A leucine on a loop of the target, a plasmid stabilization protein from Mucilaginibacter, lies where the two chains of an antibody Fv meet it.

Target: MAYTLRYAPTALETFDQVSRQLSERWGDVVVEKFKLRTVKVIEAIKESPFIYQSIASNLNVRKAFIHRNCSLFYEVGETTIEILFFWDNRQEPIL

Starting Fv: VH: EVQLQQSGAELVKPGASVKLSCTSSGFTSKIYFIQWVKQRPEEGLEWIGRIIAGPGLAKYDPKFQGKATITVDTSSNTAYLQLNSLTSEDTALYYCTREDLNETPVFDYWGQGTLVTVSA VL: DIQMTQSPASLSASVGETVTITCRASGNIIGALSWFQQKQGKSPQLLVYSASNLADGVPSRFSGSGSGTQYSLKINSLQPEDFGTYYCQHTYAIPYTFGGGTKLEIK

Modelled complex:
Amino acid sequence: MAYTLRYAPTALETFDQVSRQLSERWGDVVVEKFKLRTVKVIEAIKESPFIYQSIASNLNVRKAFIHRNCSLFYEVGETTIEILFFWDNRQEPIL
Amino acid sequence: EVQLQQSGAELVKPGASVKLSCTSSGFTSKIYFIQWVKQRPEEGLEWIGRIIAGPGLAKYDPKFQGKATITVDTSSNTAYLQLNSLTSEDTALYYCTREDLNETPVFDYWGQGTLVTVSA
Amino acid sequence: DIQMTQSPASLSASVGETVTITCRASGNIIGALSWFQQKQGKSPQLLVYSASNLADGVPSRFSGSGSGTQYSLKINSLQPEDFGTYYCQHTYAIPYTFGGGTKLEIK
Repeated sequence: MAYTLRYAPTALETFDQVSRQLSERWGDVVVEKFKLRTVKVIEAIKESPFIYQSIASNLNVRKAFIHRNCSLFYEVGETTIEILFFWDNRQEPIL
Repeated sequence: EVQLQQSGAELVKPGASVKLSCTSSGFTSKIYFIQWVKQRPEEGLEWIGRIIAGPGLAKYDPKFQGKATITVDTSSNTAYLQLNSLTSEDTALYYCTREDLNETPVFDYWGQGTLVTVSA
Repeated sequence: DIQMTQSPASLSASVGETVTITCRASGNIIGALSWFQQKQGKSPQLLVYSASNLADGVPSRFSGSGSGTQYSLKINSLQPEDFGTYYCQHTYAIPYTFGGGTKLEIK
């Protein structure tokens, strides 16, 4: 079964926010690495939507680490995968 | 001390709208999942929809599209369910539930329910 | 949309008995299934998530199992506090539909 990949507006907004924060603190090289890791994670999700564990047992919302300080949240539907948002773990440390 | 406190019972006329509230206290997460569930006597539980606090993304069962609107005010940790164009079929007990989006063991918290009675 | 067919609709049993409640999904939900208990006059409470994981504080006499389209909740050695209504819910894809419920009554 092929899934259609979609991006919520908040995915684009929070990606920009994280990218700007990384650029300000660490420079463009770190931002480029972040972008490359993001592409790899999204391709993995596209290929195997359930590869990352659900973050809530009652939800089809899943979390993938881009790196230790940034997570990507997405939702798997019947025929769609929706990238929901990126979250800076320092605002709400999960660990 | 974790609580979901729902607003009080509503008695409303057909055709009106009502806005129910669900306030979280004692939670620390800024990203969380709120669901609304309808229960009429003898009809069991019906899932209305959910909102993800943080991004503010709401989605609904198609049966409730246009009937229900779910919103959240993250500054007050309050989620809302607005029901429009009320009919007798909307008379029910309405629950909110919350689940935080993290990797720790899952907790599923339910509010006490809000009774909505639609009567002429 | 995925529909959940829960059976039986009602069940009578005595304290100490073992009962099994089932839910069938209209499509594969890959274990994205929860079980809830609702006692009369109370809010539902989560018992099992991800088909087989017990929620915090739930007695070990409850167990969930299943995969694909078939799921079960087993209650060993029923206690007086176990009587009530049980619901399954899938969270595989929106809408997150509930089963019709199983009322468990004292025989």

Numbering runs sequentially along each chain, without an antibody scheme. All structures and outcomes here come from computer prediction, with no assay behind them. Each candidate is compared with the parent sequence, the best design so far.

## Heavy-chain 103

Heavy-chain E103, in CDR-H3, has no steady target contact. What does E103->D do?

Prediction: Binding is weaker, and the Fv cannot be placed reliably. The contacts do not explain why this shorter acid matters.

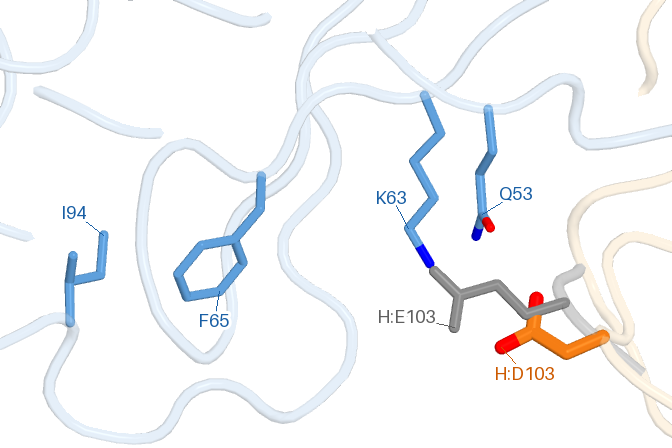
Heavy-chain E103->D near target Q53, K63 and F65, with the old side chain gray, the new one orange and target residues blue. Dashes in these pictures mark polar contacts in a single prediction; only those that persist from model to model count as bonds in the text.

## Light-chain 30 and 92

Light-chain I30 and Y92 both rest against target F50, and Y92 hydrogen-bonds to target Y3 and, through backbone, N60. What follows from I30->N with Y92->L?

Prediction: Binding is about the same. N30 only grazes F50, while L92 keeps the F50 packing and N60 bond. The lost bond to Y3 seems dispensable.

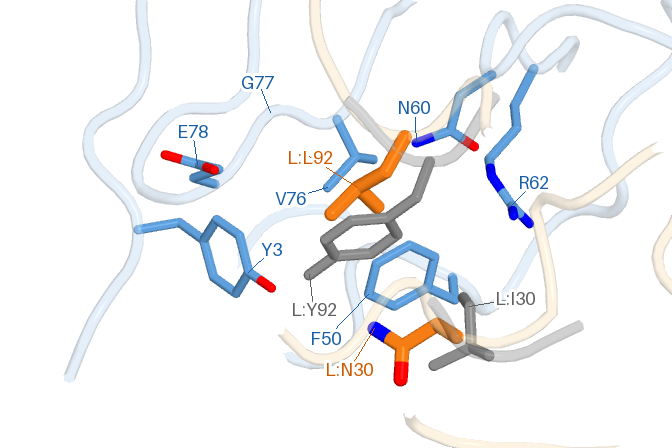
Light-chain I30->N and Y92->L with target Y3, F50 and N60.

## Heavy-chain 99

Heavy-chain E99, in CDR-H3, lies against target A56 and hydrogen-bonds to the S57 backbone. How does E99->S fare?

Prediction: There is no real change in binding. Serine just brushes target A56 and N58, and light-chain Y96 gains a bond to the target N60 backbone. The glutamate appears unnecessary.

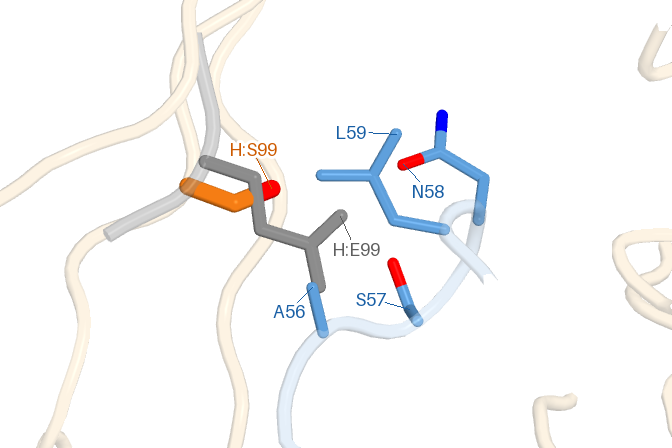
Heavy-chain E99->S with target A56, S57 and N58.

## Heavy-chain 29 and 31

In CDR-H1, heavy-chain S29 makes no lasting contact, while I31 meets target F73 and W87. What happens with S29->Y and I31->Y?

Prediction: The pair weakens binding and leaves the pose uncertain. Tyrosine may be too bulky beside those target rings, though either substitution could be responsible.

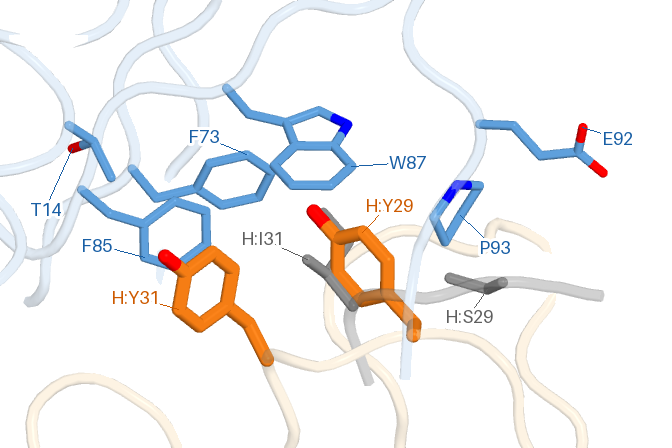
Heavy-chain S29->Y and I31->Y near target F73, F85 and W87.

## Heavy-chain 57 and light-chain 91

Heavy-chain L57 touches target L84. Light-chain T91 nestles against target N58 and L59 and hydrogen-bonds to the backbone from N58 to N60. What about L57->W with T91->Y?

Prediction: Weaker binding results, with no dependable pose. Tyrosine could disrupt threonine's close fit to the loop, but its effect cannot be separated from tryptophan's.

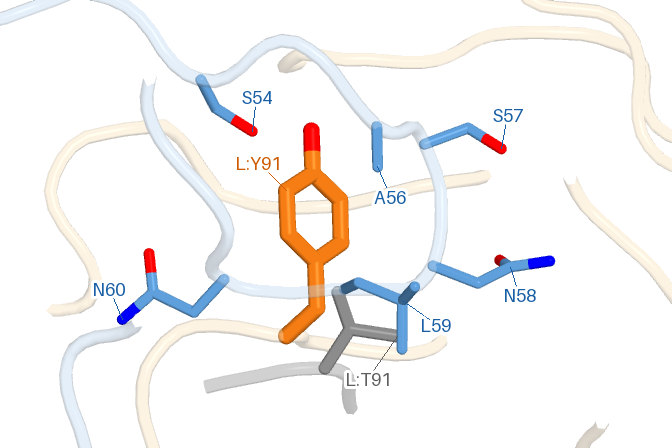
Light-chain T91->Y with target N58, L59 and N60.

## Heavy-chain 106

Heavy-chain V106, in CDR-H3, sits against target A56 and S57. How does V106->E affect binding?

Prediction: It is weaker, and no convincing complex forms. Burying a carboxylate against these uncharged residues is probably costly.

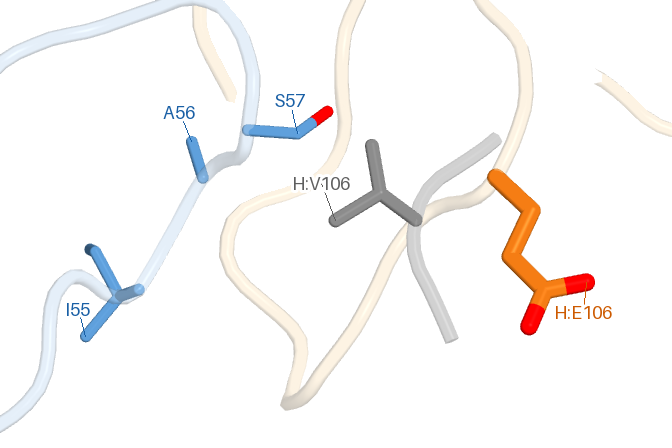
Heavy-chain V106->E with target I55, A56 and S57.

## Heavy-chain 52 and 102

Heavy-chain I52, in CDR-H2, contacts target F85, while N102 has no regular partner. What do I52->E and N102->R bring?

Prediction: Binding is far weaker, with no trustworthy placement. A charge against the greasy F85 ring is a plausible cause, although arginine may contribute.

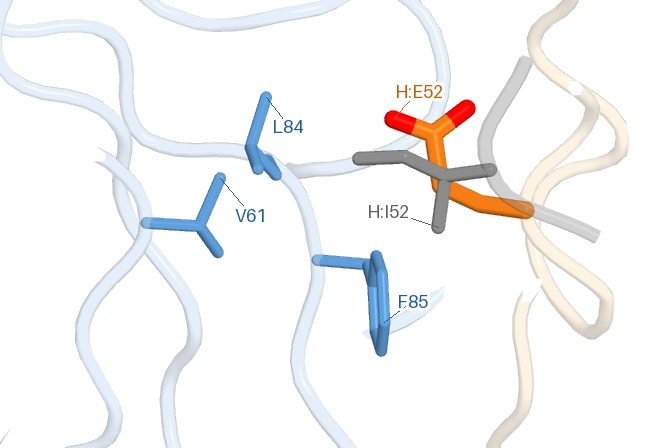
Heavy-chain I52->E with target V61, L84 and F85.

## Heavy-chain 57

Heavy-chain L57, in CDR-H2, leans on target L84. What does L57->F do alone?

Prediction: Binding weakens and the pose is unresolved. Both side chains are hydrophobic, so shape probably matters: a flat ring may fit less well than branched leucine.

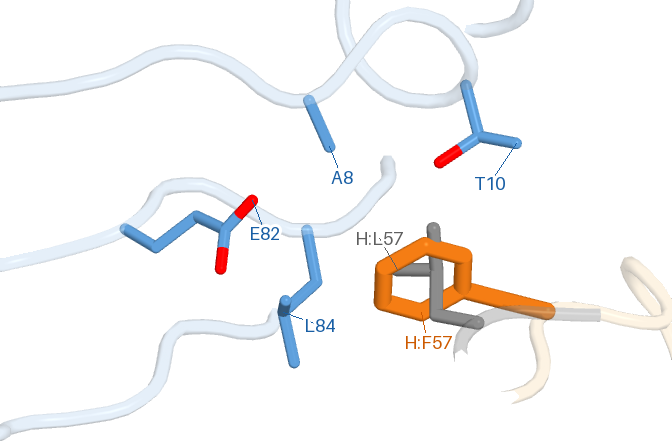
Heavy-chain L57->F with target A8, T10 and L84.

## Heavy-chain 57 and 103

What if heavy-chain L57->S replaces that partner of target L84, and E103->D shortens the acid that lacks a steady contact?

Prediction: This candidate binds more weakly and has no reliable pose. Serine would give up hydrophobic packing, but E103->D is unfavorable alone, so serine's share is unknown.

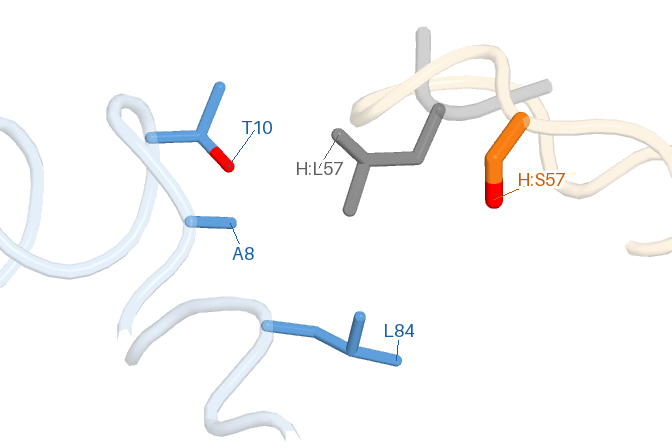
Heavy-chain L57->S with target A8, T10 and L84.

## Heavy-chain 29 and light-chain 50

Heavy-chain S29 has no stable contact, and light-chain S50, in CDR-L2, skims target S57. How do S29->V and S50->G fare?

Prediction: They give weaker binding and an uncertain placement. Such sparse contacts offer no explanation.

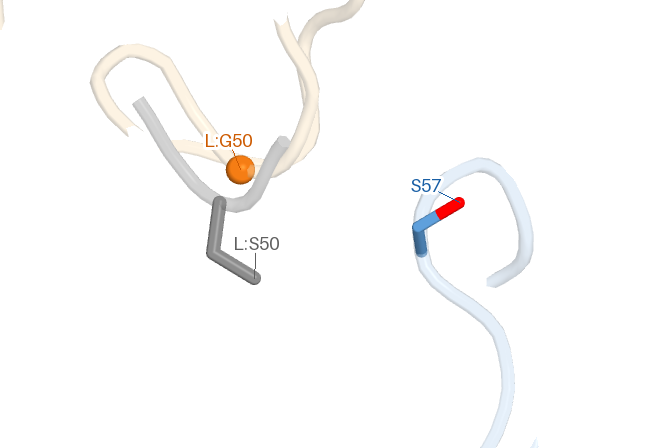
Light-chain S50->G beside target S57.

## Light-chain 92 and 94

In CDR-L3, light-chain Y92 engages target Y3, F50 and N60, while I94 hardly reaches target E75. What comes of Y92->F with I94->G?

Prediction: Binding is stronger, and this candidate becomes the parent sequence. F92 rests on N60, without the Y3 and F50 contacts, and G94 has no steady partner. Glycine may let the loop settle differently, but neither substitution can be credited alone.

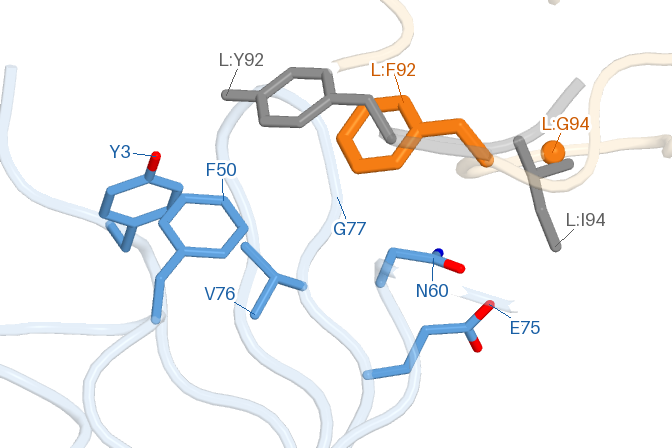
Light-chain Y92->F and I94->G with target Y3, F50, N60 and E75.

## Light-chain 32

Light-chain A32, in CDR-L1, touches target L59. What is the effect of A32->Y?

Prediction: Binding strengthens, and the parent sequence takes up Y32. Its ring spans target N58, L59 and N60, with hydrogen bonds to N60 and R62, probably filling space that alanine leaves empty. Heavy-chain E99 shifts to target N58 and L59, while heavy-chain R50 loses its salt bridge to target E75.

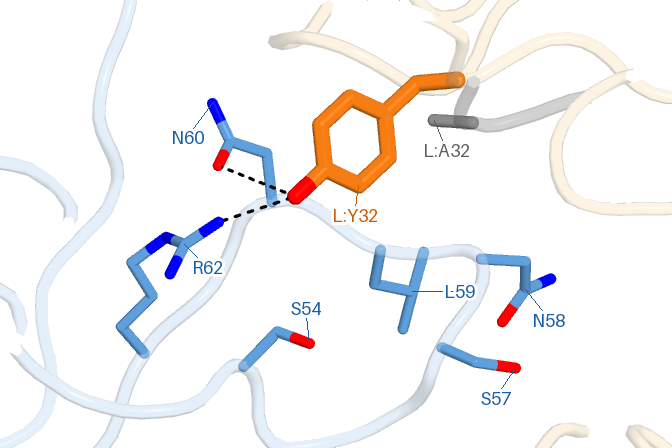
Light-chain A32->Y with target N58, L59, N60 and R62.

## Light-chain 32 and 50

Light-chain Y32 covers target N58 to N60 and bonds to N60 and R62, while light-chain S50 now bonds to the target S57 backbone. What happens when Y32->F and S50->A remove both hydroxyls?

Prediction: Binding holds roughly level, and the parent sequence stays. Those hydrogen bonds vanish, but F32 keeps the packing and A50 rests on S57. The ring likely matters more than its hydroxyl, though a regained salt bridge from heavy-chain K59 to target E82 may compensate.

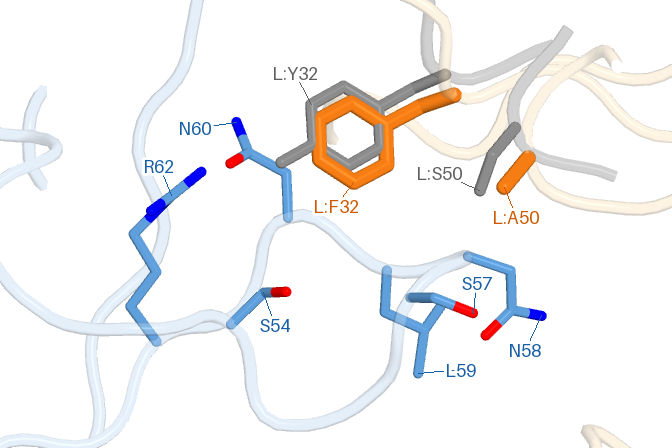
Light-chain Y32->F and S50->A with target S57, N58, L59, N60 and R62.

## Heavy-chain 30 and light-chain 93

Heavy-chain K30 now has a backbone hydrogen bond with target E92, and light-chain A93 lightly touches target E75, V76 and G77. How does K30->H with A93->L compare?

Prediction: Much weaker binding follows. H30 keeps the bond and L93 presses on E75 and G77, but contacts with target N58, E78 and L95 are lost elsewhere. Leucine may nudge the Fv out of position, or lysine's charge may be missed.

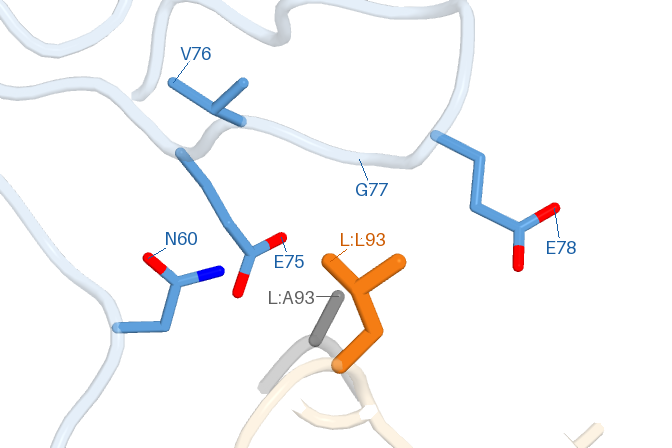
Light-chain A93->L with target E75, V76, G77 and E78.

## Heavy-chain 99 and 101

In CDR-H3, heavy-chain E99 now bonds to target N58 and touches L59, while L101 meets target I55. What do E99->W and L101->T do?

Prediction: Together they give stronger binding and are carried forward. W99 lies against L59 and T101 keeps the I55 contact, although CDR-H1 loses its bonds to target E92. Tryptophan plausibly suits a leucine neighbor better than an acid does, but threonine's part is not isolated.

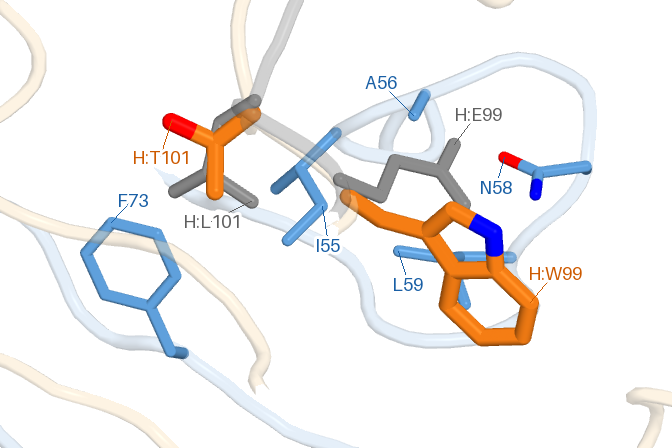
Heavy-chain E99->W and L101->T with target I55, N58 and L59.

## What the target wants

The best design carries heavy-chain E99->W and L101->T with light-chain A32->Y, Y92->F and I94->G. Its modelled interface is confident, and its predicted binding is far stronger than at the start.

Final Fv: VH: EVQLQQSGAELVKPGASVKLSCTSSGFTSKIYFIQWVKQRPEEGLEWIGRIIAGPGLAKYDPKFQGKATITVDTSSNTAYLQLNSLTSEDTALYYCTRWDTNETPVFDYWGQGTLVTVSA VL: DIQMTQSPASLSASVGETVTITCRASGNIIGYLSWFQQKQGKSPQLLVYSASNLADGVPSRFSGSGSGTQYSLKINSLQPEDFGTYYCQHTFAGPYTFGGGTKLEIK

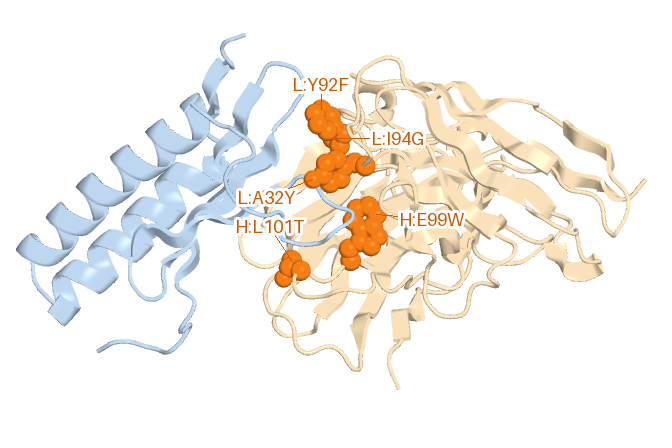
The final complex, target pale blue and binder pale orange, with side chains that differ from the start as orange spheres.

The predictions favor aromatic cover for the target loop around L59, from light-chain Y32 or F32 and heavy-chain F33 and W99. Light-chain F92, introduced alongside G94, meets target N60, and heavy-chain T101 meets target I55. Small, polar light-chain T91 bonds to the loop's backbone.

On the target's hydrophobic strands, they favor keeping branched aliphatic side chains: heavy-chain I31 against F73, F85 and W87, I52 against F85, and L57 against L84.

They disfavor an acid at heavy-chain 106, phenylalanine at heavy-chain 57 and aspartate at heavy-chain 103. Evidence from paired substitutions also cautions, less firmly, against charge at heavy-chain 52 and added bulk at heavy-chain 31 or light-chain 91 and 93.